The starting design was a 120-residue nanobody (VHH) that found no convincing place to sit when modelled with its target, an acylglycerol kinase family protein from Jeotgalibaca porci.

Target sequence: MLKCFVIINPSSGKIRYKEYLPELTNVLKQKFSEIELVYTEKKGDGIHYGLTTDADTVIVVGGDGTIREVVNGLMQQERVPKLGVIPAGTVNDLARALNIPLHPFKAIAVLKKDTVKYIDVG

Starting nanobody: QVQLQESGGGLVQPGGSLRLSCAASGSIGIAFVWGWYRQTPGNQRELVATIFGPTTTDYADSLKGRFTISRENAENTVYLQMNSLKPEDTAIYYCKYLQLRVFGGGDAYWGQGTQVTVSS

Structure prediction before any mutation:
Amino acid sequence: MLKCFVIINPSSGKIRYKEYLPELTNVLKQKFSEIELVYTEKKGDGIHYGLTTDADTVIVVGGDGTIREVVNGLMQQERVPKLGVIPAGTVNDLARALNIPLHPFKAIAVLKKDTVKYIDVG
Amino acid sequence: QVQLQESGGGLVQPGGSLRLSCAASGSIGIAFVWGWYRQTPGNQRELVATIFGPTTTDYADSLKGRFTISRENAENTVYLQMNSLKPEDTAIYYCKYLQLRVFGGGDAYWGQGTQVTVSS
Repeated sequence: MLKCFVIINPSSGKIRYKEYLPELTNVLKQKFSEIELVYTEKKGDGIHYGLTTDADTVIVVGGDGTIREVVNGLMQQERVPKLGVIPAGTVNDLARALNIPLHPFKAIAVLKKDTVKYIDVG
Repeated sequence: QVQLQESGGGLVQPGGSLRLSCAASGSIGIAFVWGWYRQTPGNQRELVATIFGPTTTDYADSLKGRFTISRENAENTVYLQMNSLKPEDTAIYYCKYLQLRVFGGGDAYWGQGTQVTVSS
């Protein structure tokens, strides 16, 4: 039983999340038996969701601030779920560092392939 | 594999200062988060501070203004500067390193801890 938790900042990005959400959810339904979607409304919501999630995979749809909040919450847990990012911010520094396509549909295509990439410093 | 080693703990009087260091060795990723935590007997580890990338920091509310997390550019070392220490800051301090991965989950690594004791 695999659970996915999707955290969406609805105020982020040039491409409105509603344009790609159907494709995202279609991909996730093929991979997970349980999917929960939540929306951030205020600063700190990402931290709360990251701290309290029991999901196997967390998908963050947002910019650097939202991702940073969620990671900060996850850092307070003993376990480390899989983390996926659909970049929806203006700058998207973390997505760039992780070499994630900055267009949401392209990022979803990477997720669909279930590809694991490691970033190597050496 | 990443290995972490804390140092800089010890005995200090109330009002004093200590600087903790956490040196990392092994395969250090580019996208990562460092954290300092502390633990008193009978309690869970509590978050003290995190640093995300080169400059973005967060602190436990009660410690804001007294503790500063930092890292050196191009160094695999993170620091915790602790000022105006109080007896309630007595704890084992741990560093944590989270290596971020695309769609693969992060690898989390803990240090062995360093004791800080604040007592007259």

Every structure and effect on binding here was a computational judgement of a predicted interface, and none was measured. Residues were numbered sequentially along each chain, without an antibody scheme. Each mutant was built on the current lead, the best design up to that point.

The first mutant carried tryptophan in place of both Phe52 in CDR2 and Phe103 in CDR3, neither of which had contacts that could be assigned. Due to these mutations, the predicted interaction was reinforced, and this became the current lead. A defined pose emerged, with Trp52 against the target's helical Arg68, Val71 and Leu94, and Trp103 against its strand residues Ile59 and Gly84 and helical Leu111. The larger rings may have anchored the loops on these mostly nonpolar patches, though their contributions could not be separated.

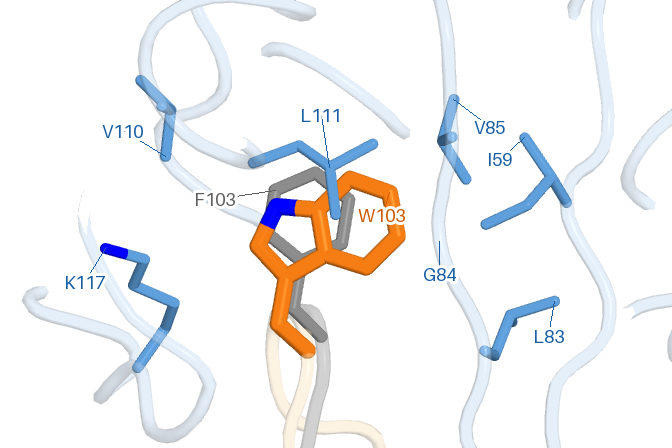
Tryptophan in place of Phe103 near target Ile59, Gly84 and Leu111, with the old side chain gray, the new one orange and target residues blue. Dashes in these pictures mark polar contacts in a single prediction; the text follows the consensus of the predictions, so the two can differ.

Next came phenylalanine in place of both Trp52, which lay on target Arg68, Val71 and Leu94, and CDR3's Val102, which met target Ile100. Checked in silico, the pair looked like a downgrade and was dropped. The nanobody no longer settled reliably. The smaller ring at 52 may have given less support in this setting, but the added bulk at 102 confounded that reading.

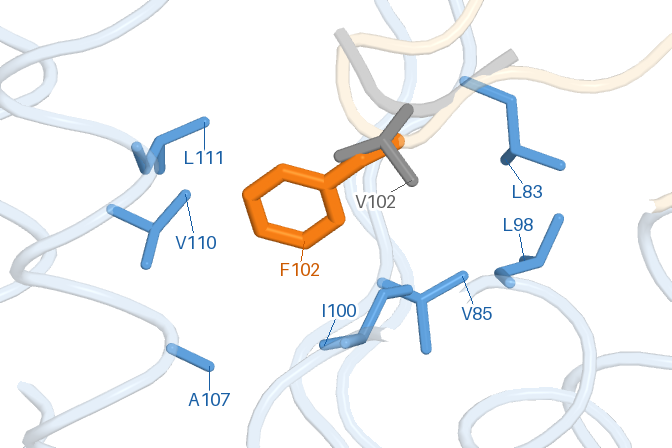
Phenylalanine in place of Val102, near target Leu98, Ile100 and Val110.

In CDR1, tyrosine went in place of Ile30, which rested on target Ile119 and Val121, and lysine in place of Gly35, which grazed target Met75. Following these mutations, predicted binding was reduced, and the lead stood. No dependable pose remained. A long, charged lysine may have fitted poorly where glycine had left room beside the methionine, although the tyrosine could also have contributed.

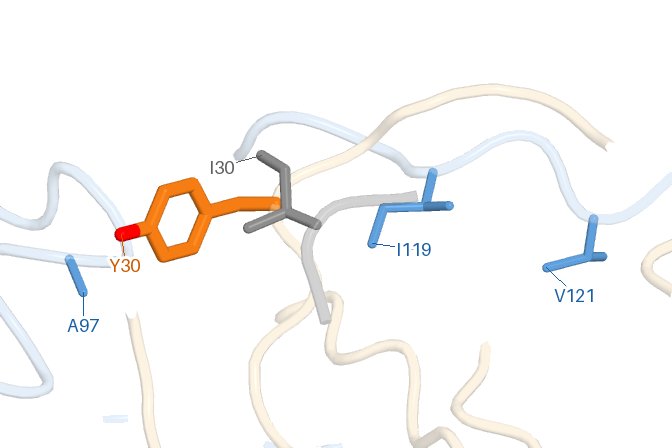
Tyrosine in place of Ile30, near target Ala97, Ile119 and Val121.

The fourth mutant had isoleucine in place of Leu100 and phenylalanine in place of Arg101. Both CDR3 residues had touched target Leu83, the arginine only lightly. Set against the current lead, it was predicted to underperform and was discarded. Its placement was uncertain. Branching nearer the backbone at 100, or the loss of a charge at 101, might have altered the loop's shape.

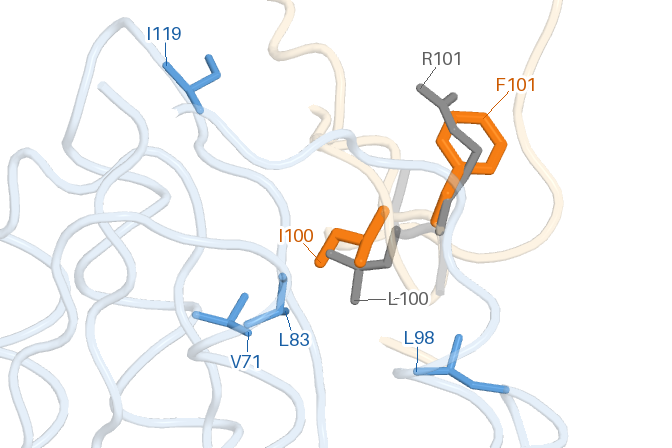
Isoleucine in place of Leu100 and phenylalanine in place of Arg101, near target Val71, Leu83 and Ile119.

Another mutant spanned all three loops, with tyrosine in place of Phe32, glutamine in place of Asp58 and serine in place of Leu100. Phe32 had lain against target Ala97 and Leu98, Asp58 had formed a salt bridge with target Arg68, and Leu100 had covered target Leu83. Due to this set, the modelled interaction was severely undermined, and the lead was retained. No clear pose survived. Removing a charge pair and a hydrophobic contact together was a plausible cause.

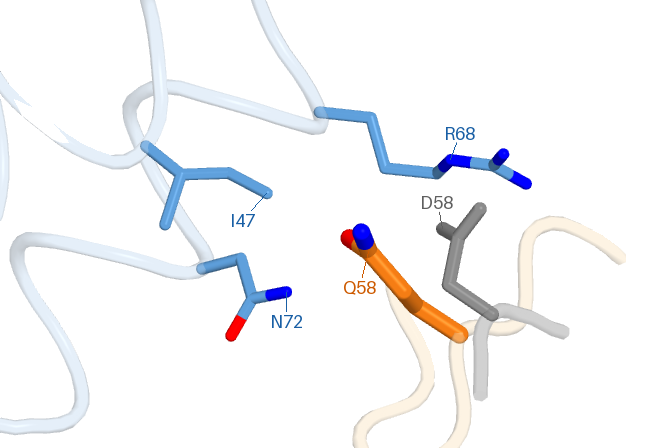
Glutamine in place of Asp58, near target Arg68 and Asn72.

Isoleucine in place of Leu100 was then paired with asparagine in place of Gly105. These CDR3 residues had respectively leaned on target Leu83 and brushed target Lys82. Checked in silico, the mutant looked like a downgrade and was not kept. It could not be placed with confidence. Every mutant lacking Leu100 had now fared worse, suggesting that leucine's shape mattered, although losing a flexible glycine could also have hurt.

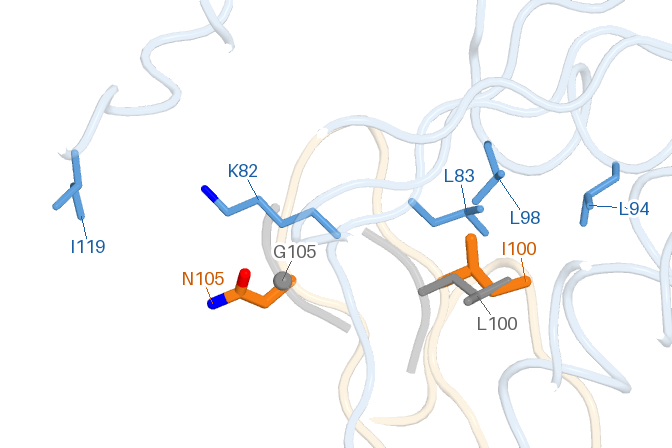
Isoleucine in place of Leu100 and asparagine in place of Gly105, near target Lys82, Leu83 and Leu94.

The seventh mutant had only methionine in place of Phe32, the CDR1 ring lying on target Ala97 and Leu98. Following this mutation, predicted binding was essentially unaltered, and the lead kept its phenylalanine. Met32 made no lasting contact with the target, which suggested that the ring's contribution had been dispensable.

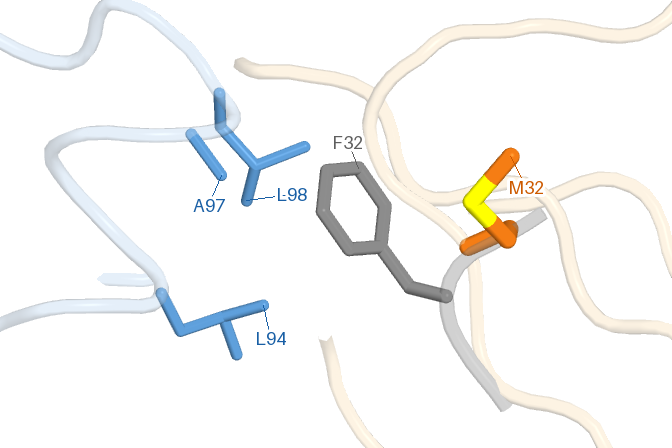
Methionine in place of Phe32, near target Leu94, Ala97 and Leu98.

Glutamine was next put in place of Trp103, which sat against target Ile59, Gly84 and Leu111. In its predicted standing, this mutant fell below the current lead and was set aside. The pose became unreliable. As the only mutation, it pointed directly to position 103, where a polar amide probably could not replace a hydrophobic side chain on a greasy surface.

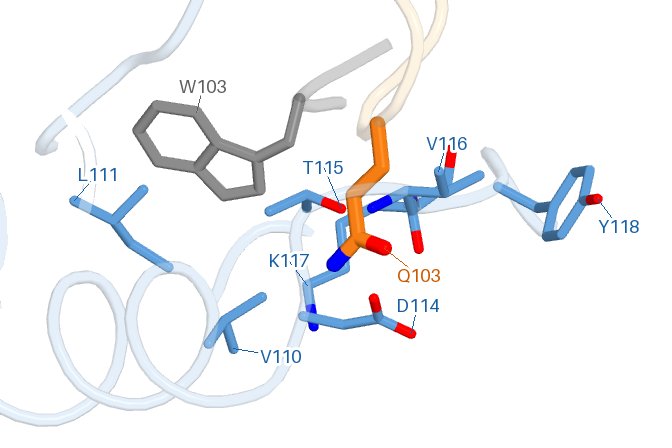
Glutamine in place of Trp103, overlaid on the earlier design's pose near target Val110, Leu111 and Asp114.

Farther along CDR3, glutamine went in place of Gly106, which had skimmed the target's loop residues Val80 and Pro81. Due to this mutation, the computed interaction was reinforced, giving a new lead. Gln106 lay against target Val80, and Trp103 gained a backbone-to-backbone hydrogen bond with target Leu83. In the framework, Arg45 gained a salt bridge with target Glu78, Tyr37 moved its hydrogen bond from the backbone of target Met75 to that of Asn72, and Leu47 left target Gln76. The benefit may have come from this wider resettling as well as the added side chain.

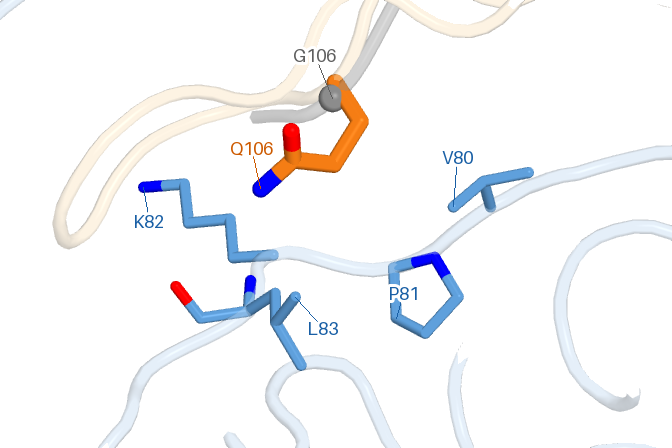
Glutamine in place of Gly106, near target Val80, Pro81 and Lys82.

The tenth mutant combined serine in place of Gly29, phenylalanine in place of Arg101 and leucine in place of Gln106. Gly29 in CDR1 had no regular partner, Arg101 just reached target Leu83 and Tyr118, and Gln106 rested on target Val80. Checked in silico, the combination looked like a major downgrade and was dropped. There was no trustworthy pose to explain why. Exchanging two polar CDR3 residues for hydrophobic ones might have favored another loop conformation.

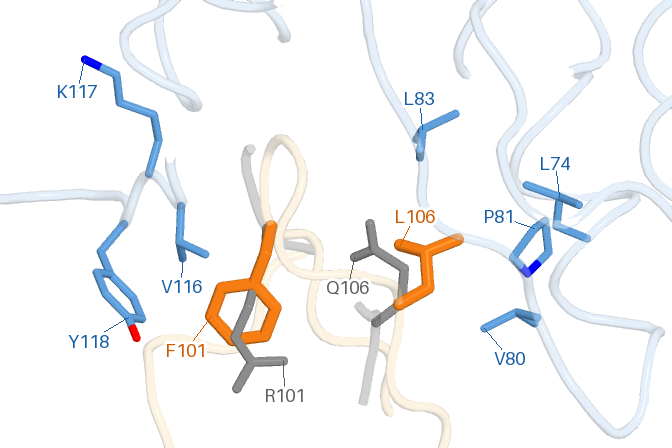
Leucine in place of Gln106 and phenylalanine in place of Arg101, near target Val80, Leu83 and Tyr118.

A stretch of CDR3 then received glutamate in place of Gly104, threonine in place of Gly105 and lysine in place of Gln106. Gly104 had lightly touched target Lys82, Leu83, Val116 and Tyr118, Gly105 had grazed that same lysine, and Gln106 had met target Val80. Following these mutations, predicted binding was about the same, and the lead stayed. Glu104 brushed target Leu83, Lys106 held no steady contact, and Thr105 now lay on target Val80. The threonine may have compensated by taking over the glutamine's contact.

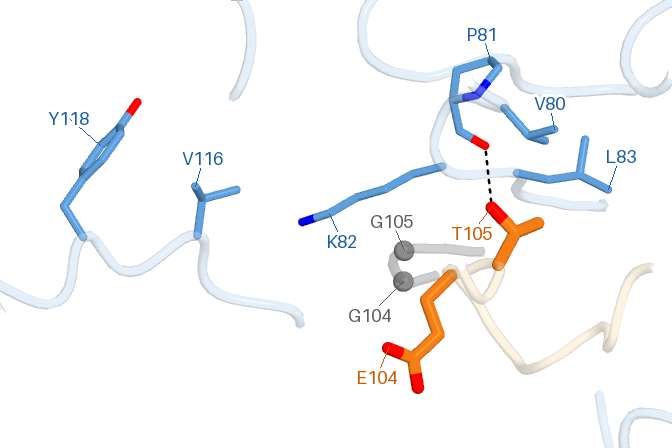
Glutamate in place of Gly104 and threonine in place of Gly105, near target Val80, Lys82 and Leu83.

The next mutant had aspartate in place of the nanobody's Leu98 and serine in place of Trp103. The leucine had covered target Met75 and Val80, while the tryptophan had spanned target Ile59, Gly84, Val85, Ile86 and Leu111 and bonded through its backbone to target Leu83. Against the current lead, this set was predicted to underperform badly and was rejected. No credible pose was found. Small polar or charged groups were probably poor partners for these hydrophobic patches.

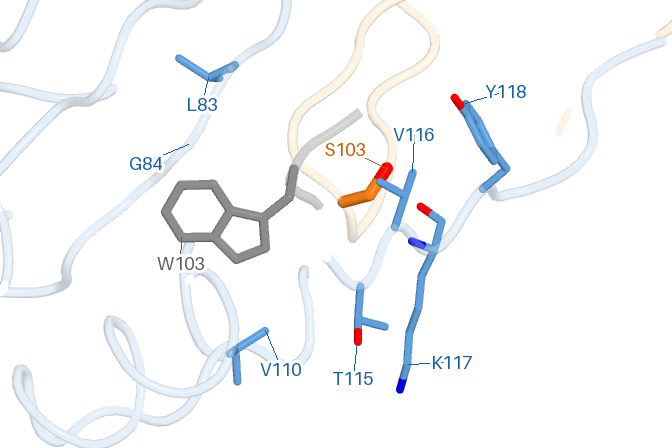
Serine in place of Trp103, overlaid on the earlier design's pose near target Leu83, Gly84 and Val110.

Leucine in place of Ile30 and arginine in place of Gln99 changed CDR1 and CDR3 positions that had no persistent target contact in the current lead. With these mutations, the predicted interaction was largely undisturbed, and neither was carried forward. The new side chains also stayed unengaged, which probably explained the indifference.

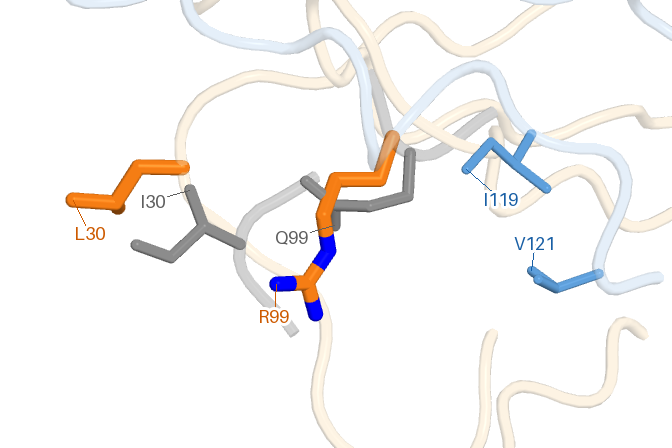
Leucine in place of Ile30 and arginine in place of Gln99, with target Ile119 and Val121.

The fourteenth mutant carried serine in place of Ile30, phenylalanine in place of Val102 and leucine in place of Trp103. Ile30 had been unengaged, Val102 had touched target Leu98 and Ile100, and Trp103 had occupied the patch around target Ile59, Gly84 and Leu111. Checked in silico, it looked like an upgrade and became the current lead. Phe102 reached target Gly84, Ile100 and Val110, while Leu103 kept target Gly84, Leu111 and the backbone bond to Leu83. Ser30 had no stable partner, and Arg45 gained a backbone hydrogen bond with target Gln76. Shifting bulk from 103 to 102 may have improved the hydrophobic fit, though no mutation was isolated.

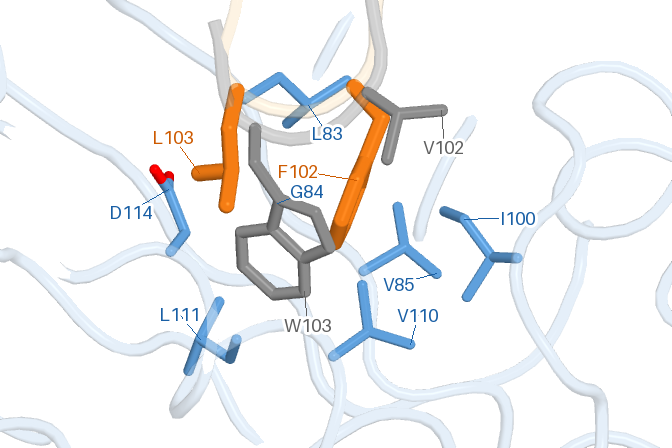
Leucine in place of Trp103 and phenylalanine in place of Val102, near target Gly84, Ile100, Val110 and Leu111.

Phenylalanine alone was then put in place of Trp52, which still rested on target Arg68, Val71 and Leu94. Following this mutation, predicted binding was sharply reduced, and the lead held. Phe52 touched target Arg68, Val71 and Asn72 but missed Leu94. Ala31 and Leu100 picked up target Leu98 and Leu94 respectively, but hydrogen bonds were lost from Tyr37 and Asp58 to target Asn72, and from Arg45 to target Gln76. The smaller ring may have reseated the nanobody at the expense of those bonds.

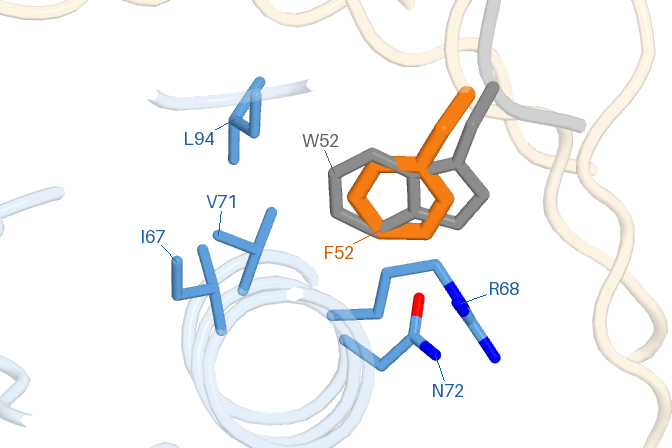
Phenylalanine in place of Trp52, near target Arg68, Val71, Asn72 and Leu94.

The sixteenth mutant paired phenylalanine in place of Trp52 with glycine in place of Thr56. Both CDR2 residues had pressed on target Arg68, the tryptophan also on target Val71 and Leu94. Set against the current lead, the pair was predicted to outperform it and was kept. Phe52 now met target Arg68, Val71, Asn72 and Leu94, while Gly56 only grazed the arginine. Ala31, Val33 and Pro54 gained contacts with target Leu98, Val71 and Asp93 respectively, although Tyr37, Arg45 and Lys96 lost hydrogen bonds. Only the glycine distinguished this mutant from the preceding one, so added room or flexibility at 56 probably let the smaller ring seat fully.

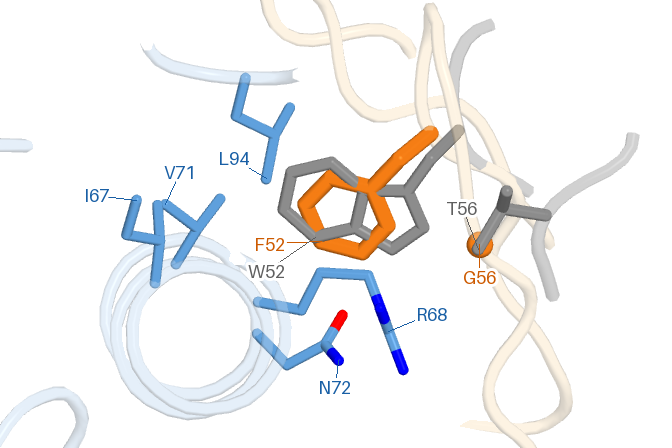
Phenylalanine in place of Trp52 and glycine in place of Thr56, near target Arg68, Val71, Asn72 and Leu94.

That mutant was the best overall, with a confidently modelled interface and a predicted standing far above the start. It had acquired Ser30, Gly56, Phe102, Leu103 and Gln106, while position 52 had returned to phenylalanine.

Final nanobody: QVQLQESGGGLVQPGGSLRLSCAASGSIGSAFVWGWYRQTPGNQRELVATIFGPTGTDYADSLKGRFTISRENAENTVYLQMNSLKPEDTAIYYCKYLQLRFLGGQDAYWGQGTQVTVSS

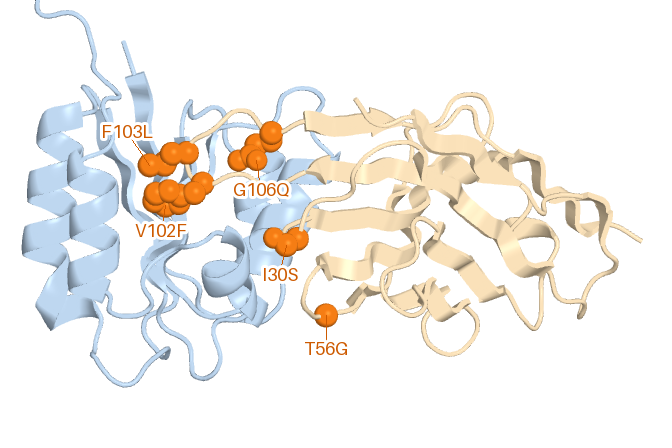
The final complex, with the target pale blue, the nanobody pale orange and side chains that differed from the start as orange spheres.

Taken together, the predictions favored hydrophobic coverage supported by polar bonds. In CDR3, Phe102 and Leu103 covered the target surface around Gly84, Ile100, Val110 and Leu111, with the backbone of 103 bonded to target Leu83. The nanobody's Leu98 lay on target Met75 and Val80, Leu100 on target Val71, and Gln106 on target Val80. In CDR2, the models favored an aromatic ring at 52 against target Arg68, Val71 and Leu94, either tryptophan with Thr56 or, better, phenylalanine with Gly56. Nearby, acidic Asp58 paired with target Arg68 and joined Thr50 in hydrogen bonding to target Asn72.

The predictions tolerated some variation at nanobody positions 30, 32, 99 and 104 to 106. They disfavored a polar side chain at 103 and phenylalanine at 52 while Thr56 remained. Less certainly, because those mutations came in combinations, they also argued against losing the charge at 58, replacing the leucines at 98 and 100, or introducing lysine at 35 or phenylalanine at 101.